The binder covers a mostly helical surface of dehydroascorbate reductase from flowering plants, where hydrophobic side chains lie among lysines and histidines. All structures and binding effects described here are computed, not measured.

Target: MTRGSKLFPSFVKFLKSKDPSDGTEQALLDELNTLEEHLKAHGPYVGGEKISAADLSLAPKLFHLEVALGHFKNWTIPESLSHVKNYMKVR

Starting minibinder, 66 residues: QSALERAFRRLERELLAEGQPELARILRRAYEKYAAMAGDDPEASRFFAADLKQFVPILREVKAGQ

Predicted starting complex, target first:
């Protein structure tokens, strides 16, 4: 729960940004890196081996992020964030 | 018909009625990912329906700011 709490606001700020140098992309990447480290250490799901309430909160926000940023910014989650990318695959 | 599907169909209809087929397509792509994850689980369906409803105002705001 808490680990993803800044992810969605950071996504919305980047999505609305009109200045590529305003730091909003990096702020979002920082949150995604935090999530990547969590999933690497404790995954494959937010709470461990099984889907939990934390995943029901987090997964849709990642889907929103990918679809909206793909469309409006032509932006995708970096391939180096492999645990995040795997998490977002149909499970 | 799940809660997620009902929410998606209503919101898609609203966006199309507003002349926003672009936003409706974005919503459908998100819905497809939600539906794949929710499967037959009614609790997941209800959670994802709520998140889908919250997504639409964000899309409208971004589109209006273009």
């Amino acid at each position: 729960m808490t680990r993803g709490s800044k992810l969605f606001p950071s996504f919305v700020k980047f999505l609305k940004s009109k200045d590529p140098s305003d730091g909003t992309e990096q702020a979002l990447l920082d949150e995604l890196n935090t999530l990547e480290e969590h999933l690497k250490a404790h995954g494959p799901y937010v709470g461990g081996e099984k889907i939990s309430a934390a995943d029901l909160s987090l997964a849709p926000k990642l889907f929103h992020l990918e679809v909206a940023l793909g469309h409006f910014k032509n932006w995708t989650i970096p391939e180096s964030l492999s645990h995040v990318k795997n998490y977002m695959k149909v499970r | 018909q799940s809660a997620l599907e009902r929410a998606f169909r209503r919101l898609e209809r609203e966006l199309l009625a507003e002349g926003q087929p672009e936003l409706a397509r974005i919503l459908r792509r998100a819905y497809e990912k939600y539906a794949a994850m929710a499967g037959d689980d009614p609790e997941a369906s209800r959670f994802f329906a709520a998140d889908l409803k919250q997504f639409v105002p964000i899309l409208r705001e971004v589109k209006a700011g273009q």

The binder's second and third helices form the interface. Each step edits the parent, the best design so far, and edits carry forward only if the variant improves on it.

Q: Is the I26Y+D51W variant predicted to strengthen or weaken binding?

A: Predicted to weaken it greatly. In the parent, Ile26 rests against target Val67, His71 and Phe72, and Asp51 forms a salt bridge with target Lys61. The variant cannot be placed reliably, so crowding and loss of charge are only possible causes.

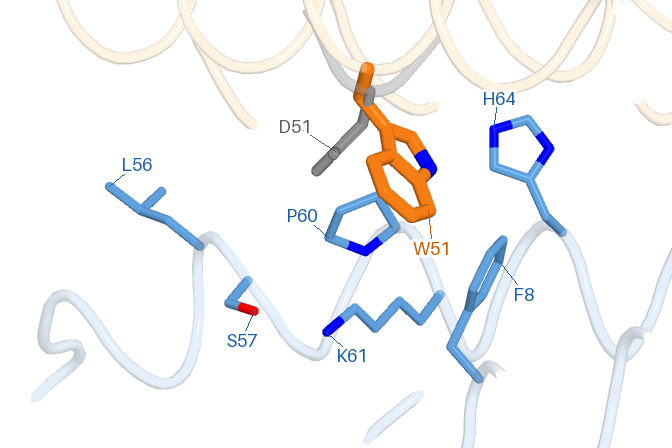
D51W near target Pro60, Lys61 and His64, with the old side chain gray, the new one orange and target residues blue. In every panel, a dashed line is a polar contact in that particular model; the discussion ignores those that don't recur across predictions.

Q: Suppose someone swaps in E22Q+F55L. Is that an upgrade?

A: No, a large predicted downgrade. The parent's Glu22 hydrogen-bonds to target His71, and its Phe55 lies against target His64 and Ala68. No dependable model of the variant complex shows which edit matters.

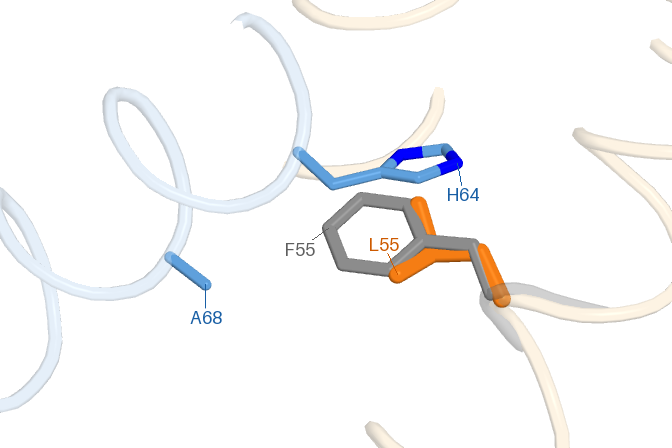
F55L beside target His64 and Ala68.

Q: How does D51E+E61L stack up against the parent?

A: Far behind in predicted binding. Binder Asp51 and Glu61 pair with target Lys61 and Lys16, respectively. Lengthening one acid and removing the other may disturb both salt bridges, though the new arrangement is uncertain.

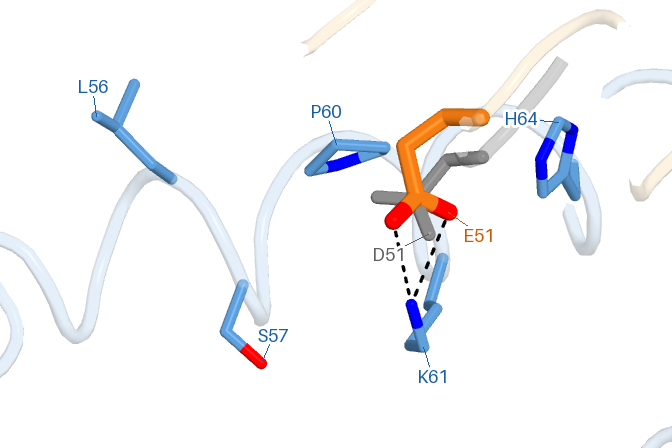
D51E near target Pro60, Lys61 and His64.

Q: Would F55T+E61L be a gain or a loss?

A: A heavy predicted loss. The binder gives up both the ring facing target His64 and the acid facing target Lys16. Either could matter, and where the variant sits is unclear.

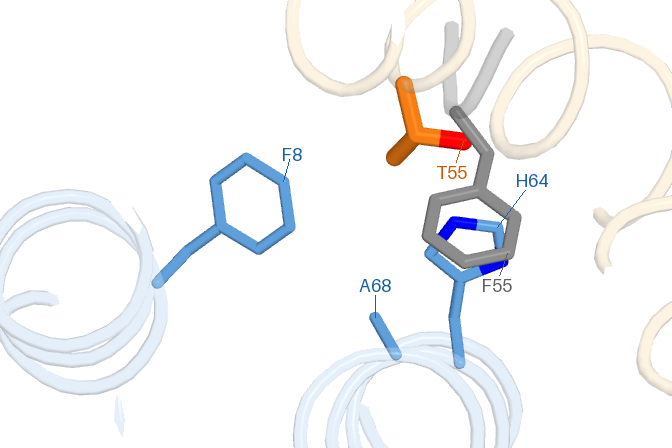
F55T with target Phe8, His64 and Ala68.

Q: Is it true that R29A+V62A leaves binding unaffected?

A: No, binding is expected to drop. Binder Arg29 leans on target Val67, which Ala29 hardly reaches. Binder Ala62 still meets target Leu15 and Phe72, but both shortened side chains probably bury less surface.

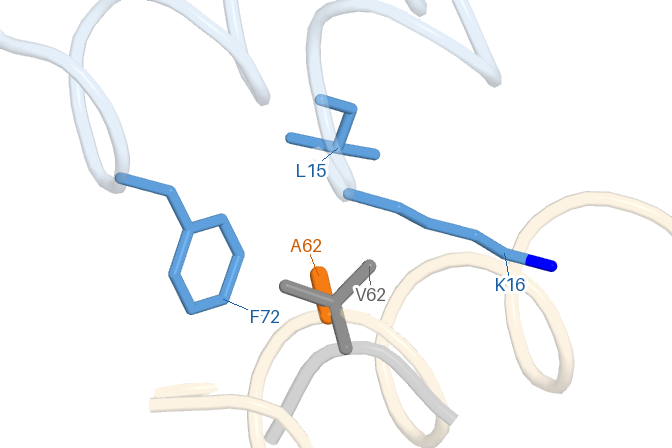
V62A near target Leu15, Lys16 and Phe72.

Q: Does I26Y+R29V give the target a stronger partner?

A: No, a weaker one by prediction. Both original residues touch target Val67, and the variant has no trustworthy placement. Both variants with binder Tyr26 lose, hinting that it is too bulky, but neither tests it alone.

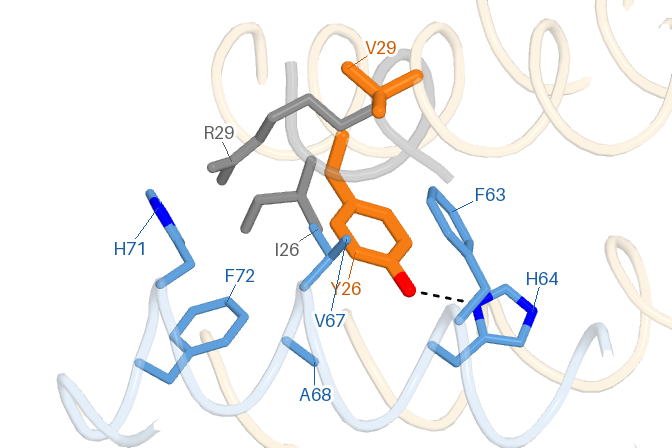
I26Y+R29V near target Val67, His71 and Phe72.

Q: Is F48I+F55V predicted to strengthen or weaken binding?

A: Predicted to weaken it. Binder Ile48 keeps target Pro60 but loses Leu56, while binder Val55 keeps target His64 but loses Ala68. The branched side chains reach less far than the rings, and gains elsewhere, such as binder Ile58 against target Val12, apparently do not compensate.

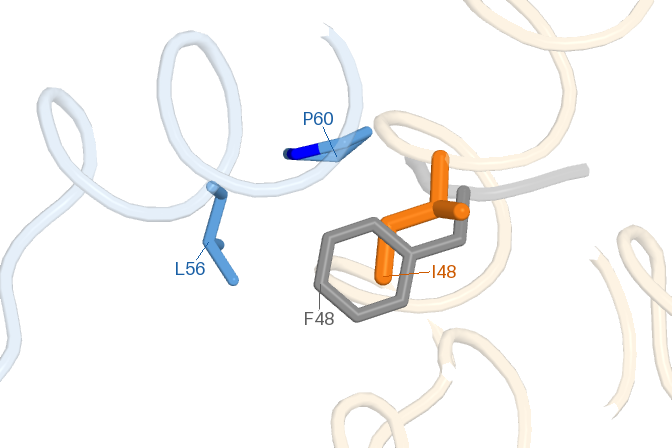
F48I beside target Leu56 and Pro60.

Q: Suppose D51Q+Q54E goes in. Is that an upgrade?

A: No, a computed downgrade. Binder Gln51 holds target Lys61 through a hydrogen bond, and the salt bridge passes to binder Glu54. This suggests that an acid one helical turn away does not substitute for Asp51.

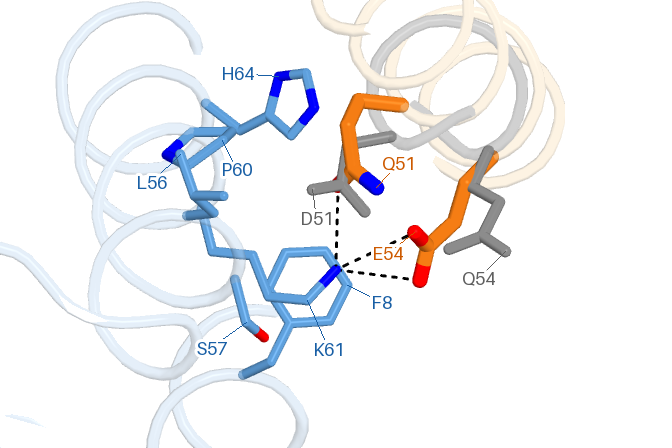
D51Q+Q54E near target Pro60, Lys61 and His64.

Q: How does I26V+M37F compare with the parent?

A: Far ahead in predicted binding, so it becomes the parent. Binder Phe37 keeps methionine's contacts with target Ala59 and Phe63 and adds Ile51 and Arg91, including a backbone hydrogen bond to the latter. Binder Val26 retains only target His71, while binder Lys33 gains a salt bridge to target Glu66. The ring plausibly fills a hydrophobic patch better, though the edits are not tested separately.

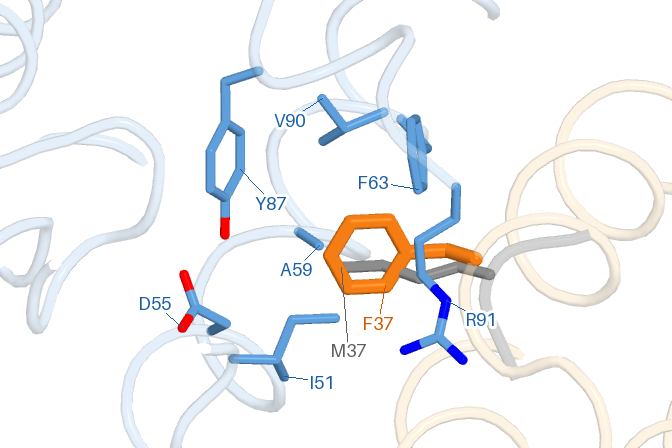
M37F among target Ile51, Ala59, Phe63 and Arg91.

Q: Would A30F+K33M be a gain or a loss?

A: A large modelled loss. Binder Phe30 spreads over target Phe63, His64, Val67 and Ala68, but Met33 cannot keep the salt bridge to target Glu66. Binder Phe37 also leaves target Ile51, so the added ring may be shifting the fit.

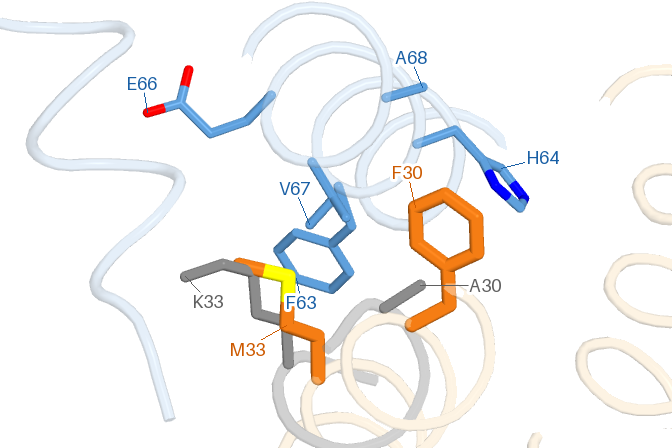
A30F+K33M near target Phe63, His64, Glu66 and Val67.

Q: Is it true that F48V+G65W makes no difference to binding?

A: No, predicted binding falls sharply. Binder Trp65 adds a hydrogen bond to the backbone of target Lys16 and lies along Lys18. However, binder Val48 loses target Leu56, and binder Phe37 loses target Ile51. Gains at the edge may not repay disturbed hydrophobic packing.

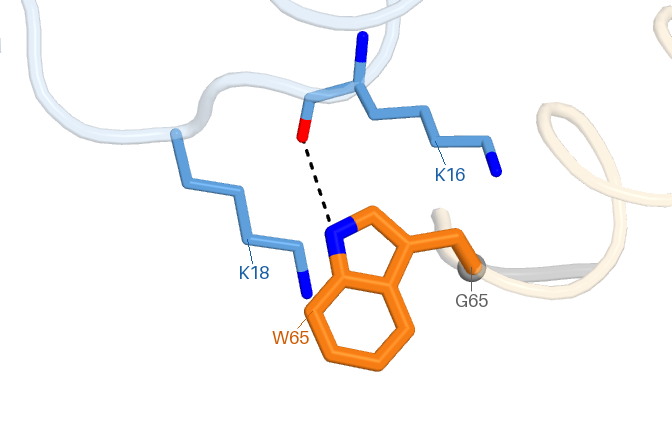
G65W beside target Lys16 and Lys18.

Q: Does A36Q+F37L make a stronger partner than the parent?

A: No, a much weaker one by prediction. Binder Gln36 reaches target Val90, but Leu37 only grazes target Ile51, Ala59 and Phe63 and loses the backbone bond to Arg91. Hydrophobicity without the ring's reach seems insufficient here.

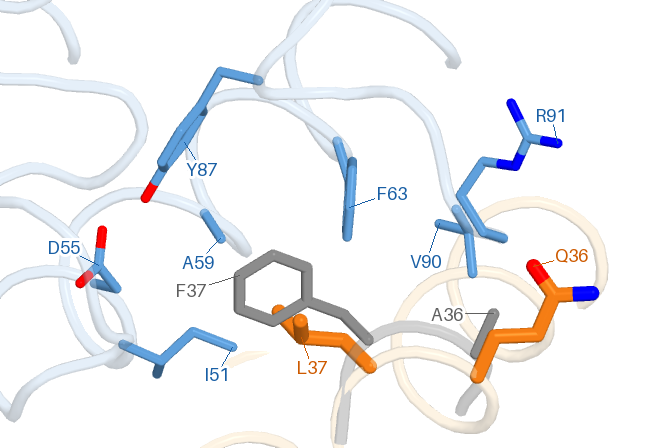
A36Q+F37L near target Ile51, Phe63, Val90 and Arg91.

Q: Is F37I+F55W predicted to strengthen or weaken binding?

A: Predicted to weaken it greatly. Binder Trp55 reaches target Phe8, Phe11 and Lys61 but leaves Val67 and Ala68. Binder Ile37 retains only target Phe63, and the salt bridge to target Glu66 disappears. Either edit could be responsible.

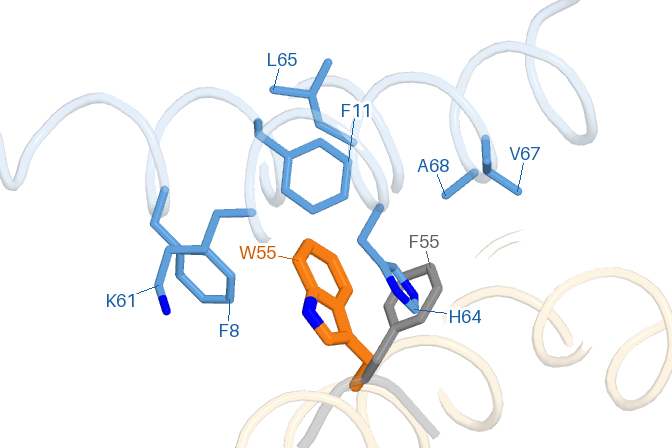
F55W among target Phe8, Phe11, Lys61 and His64.

Q: Suppose someone introduces F47P+F48A. Is that an upgrade?

A: Yes, a large predicted upgrade, and the new parent. Binder Pro47 and Ala48 only skim target Leu56 and Pro60. Elsewhere, binder Ala38 gains a backbone hydrogen bond to target Arg91, binder Asp51 settles against target Lys61, and binder Tyr34 trades target His64 for Ala59. Removing two rings may let the helices seat better, but the contacts alone do not explain so large a gain.

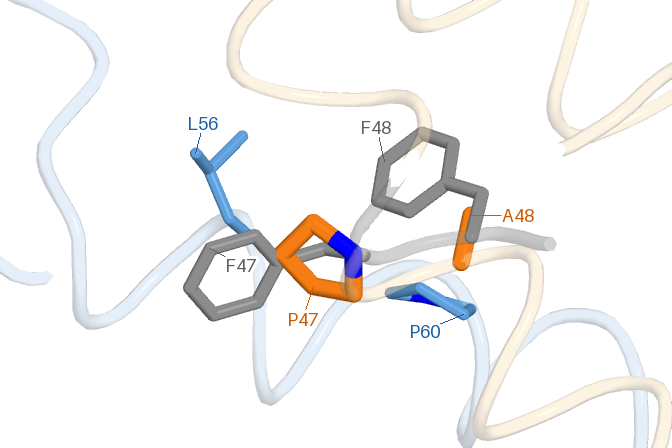
F47P+F48A beside target Leu56 and Pro60.

Q: How does E22Q+A38T stack up against the parent?

A: Far behind, as modelled. Binder Gln22 still touches target His71 but loses its hydrogen bond, and binder Thr38 loses the backbone bond to target Arg91. Both variants with Gln22 do poorly, consistent with the histidine preferring a charged partner.

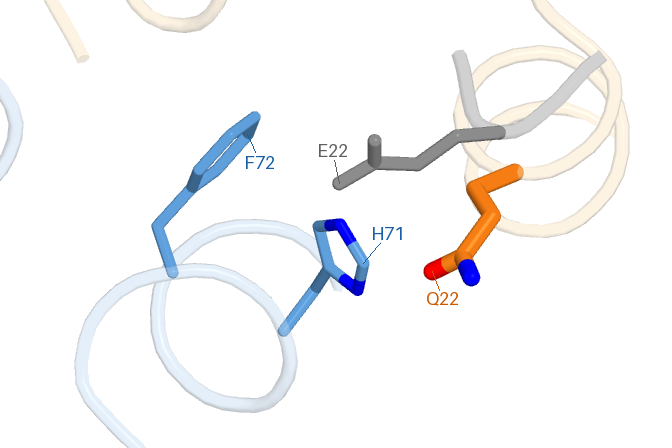
E22Q beside target His71 and Phe72.

Q: Would A30K+D51N be a gain or a loss?

A: A steep predicted loss. Binder Lys30 reaches target His64 and Val67, but neutral Asn51 forfeits the salt bridge to target Lys61. Placing a charge against a partly hydrophobic surface may add to the cost.

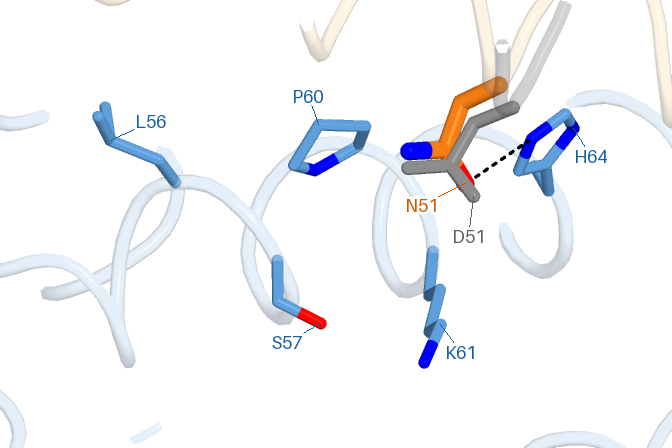
D51N near target Pro60, Lys61 and His64.

The best design carries I26V+M37F+F47P+F48A. Its interface is modelled with confidence, and its predicted binding is far better than that of the start.

Best design: QSALERAFRRLERELLAEGQPELARVLRRAYEKYAAFAGDDPEASRPAAADLKQFVPILREVKAGQ

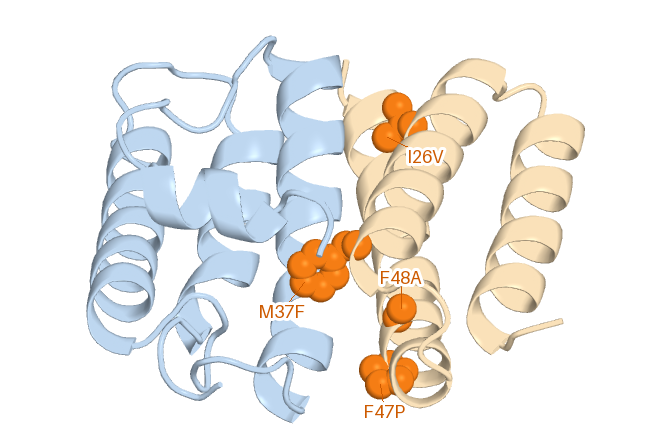
The whole final complex, with the target pale blue, the binder pale orange and side chains that differ from the start as orange spheres.

The predictions favor a binder with phenylalanine at 37, against target Ile51, Ala59, Phe63 and Tyr87, and at 55, over target His64 and Ala68. They also favor matched polar partners: binder Asp51, Glu61, Lys33 and Glu22 facing target Lys61, Lys16, Glu66 and His71, respectively. Compact residues suit other binder positions, with valine at 26 and 62, alanine at 30 and 38, and Pro47 together with Ala48.

Because the edits all come in pairs, these preferences are inferences. The predictions argue against replacing binder Asp51, Phe37 or Phe55, even with similar residues, against bulk at 26 or 30, and against adding contacts at the expense of an existing salt bridge.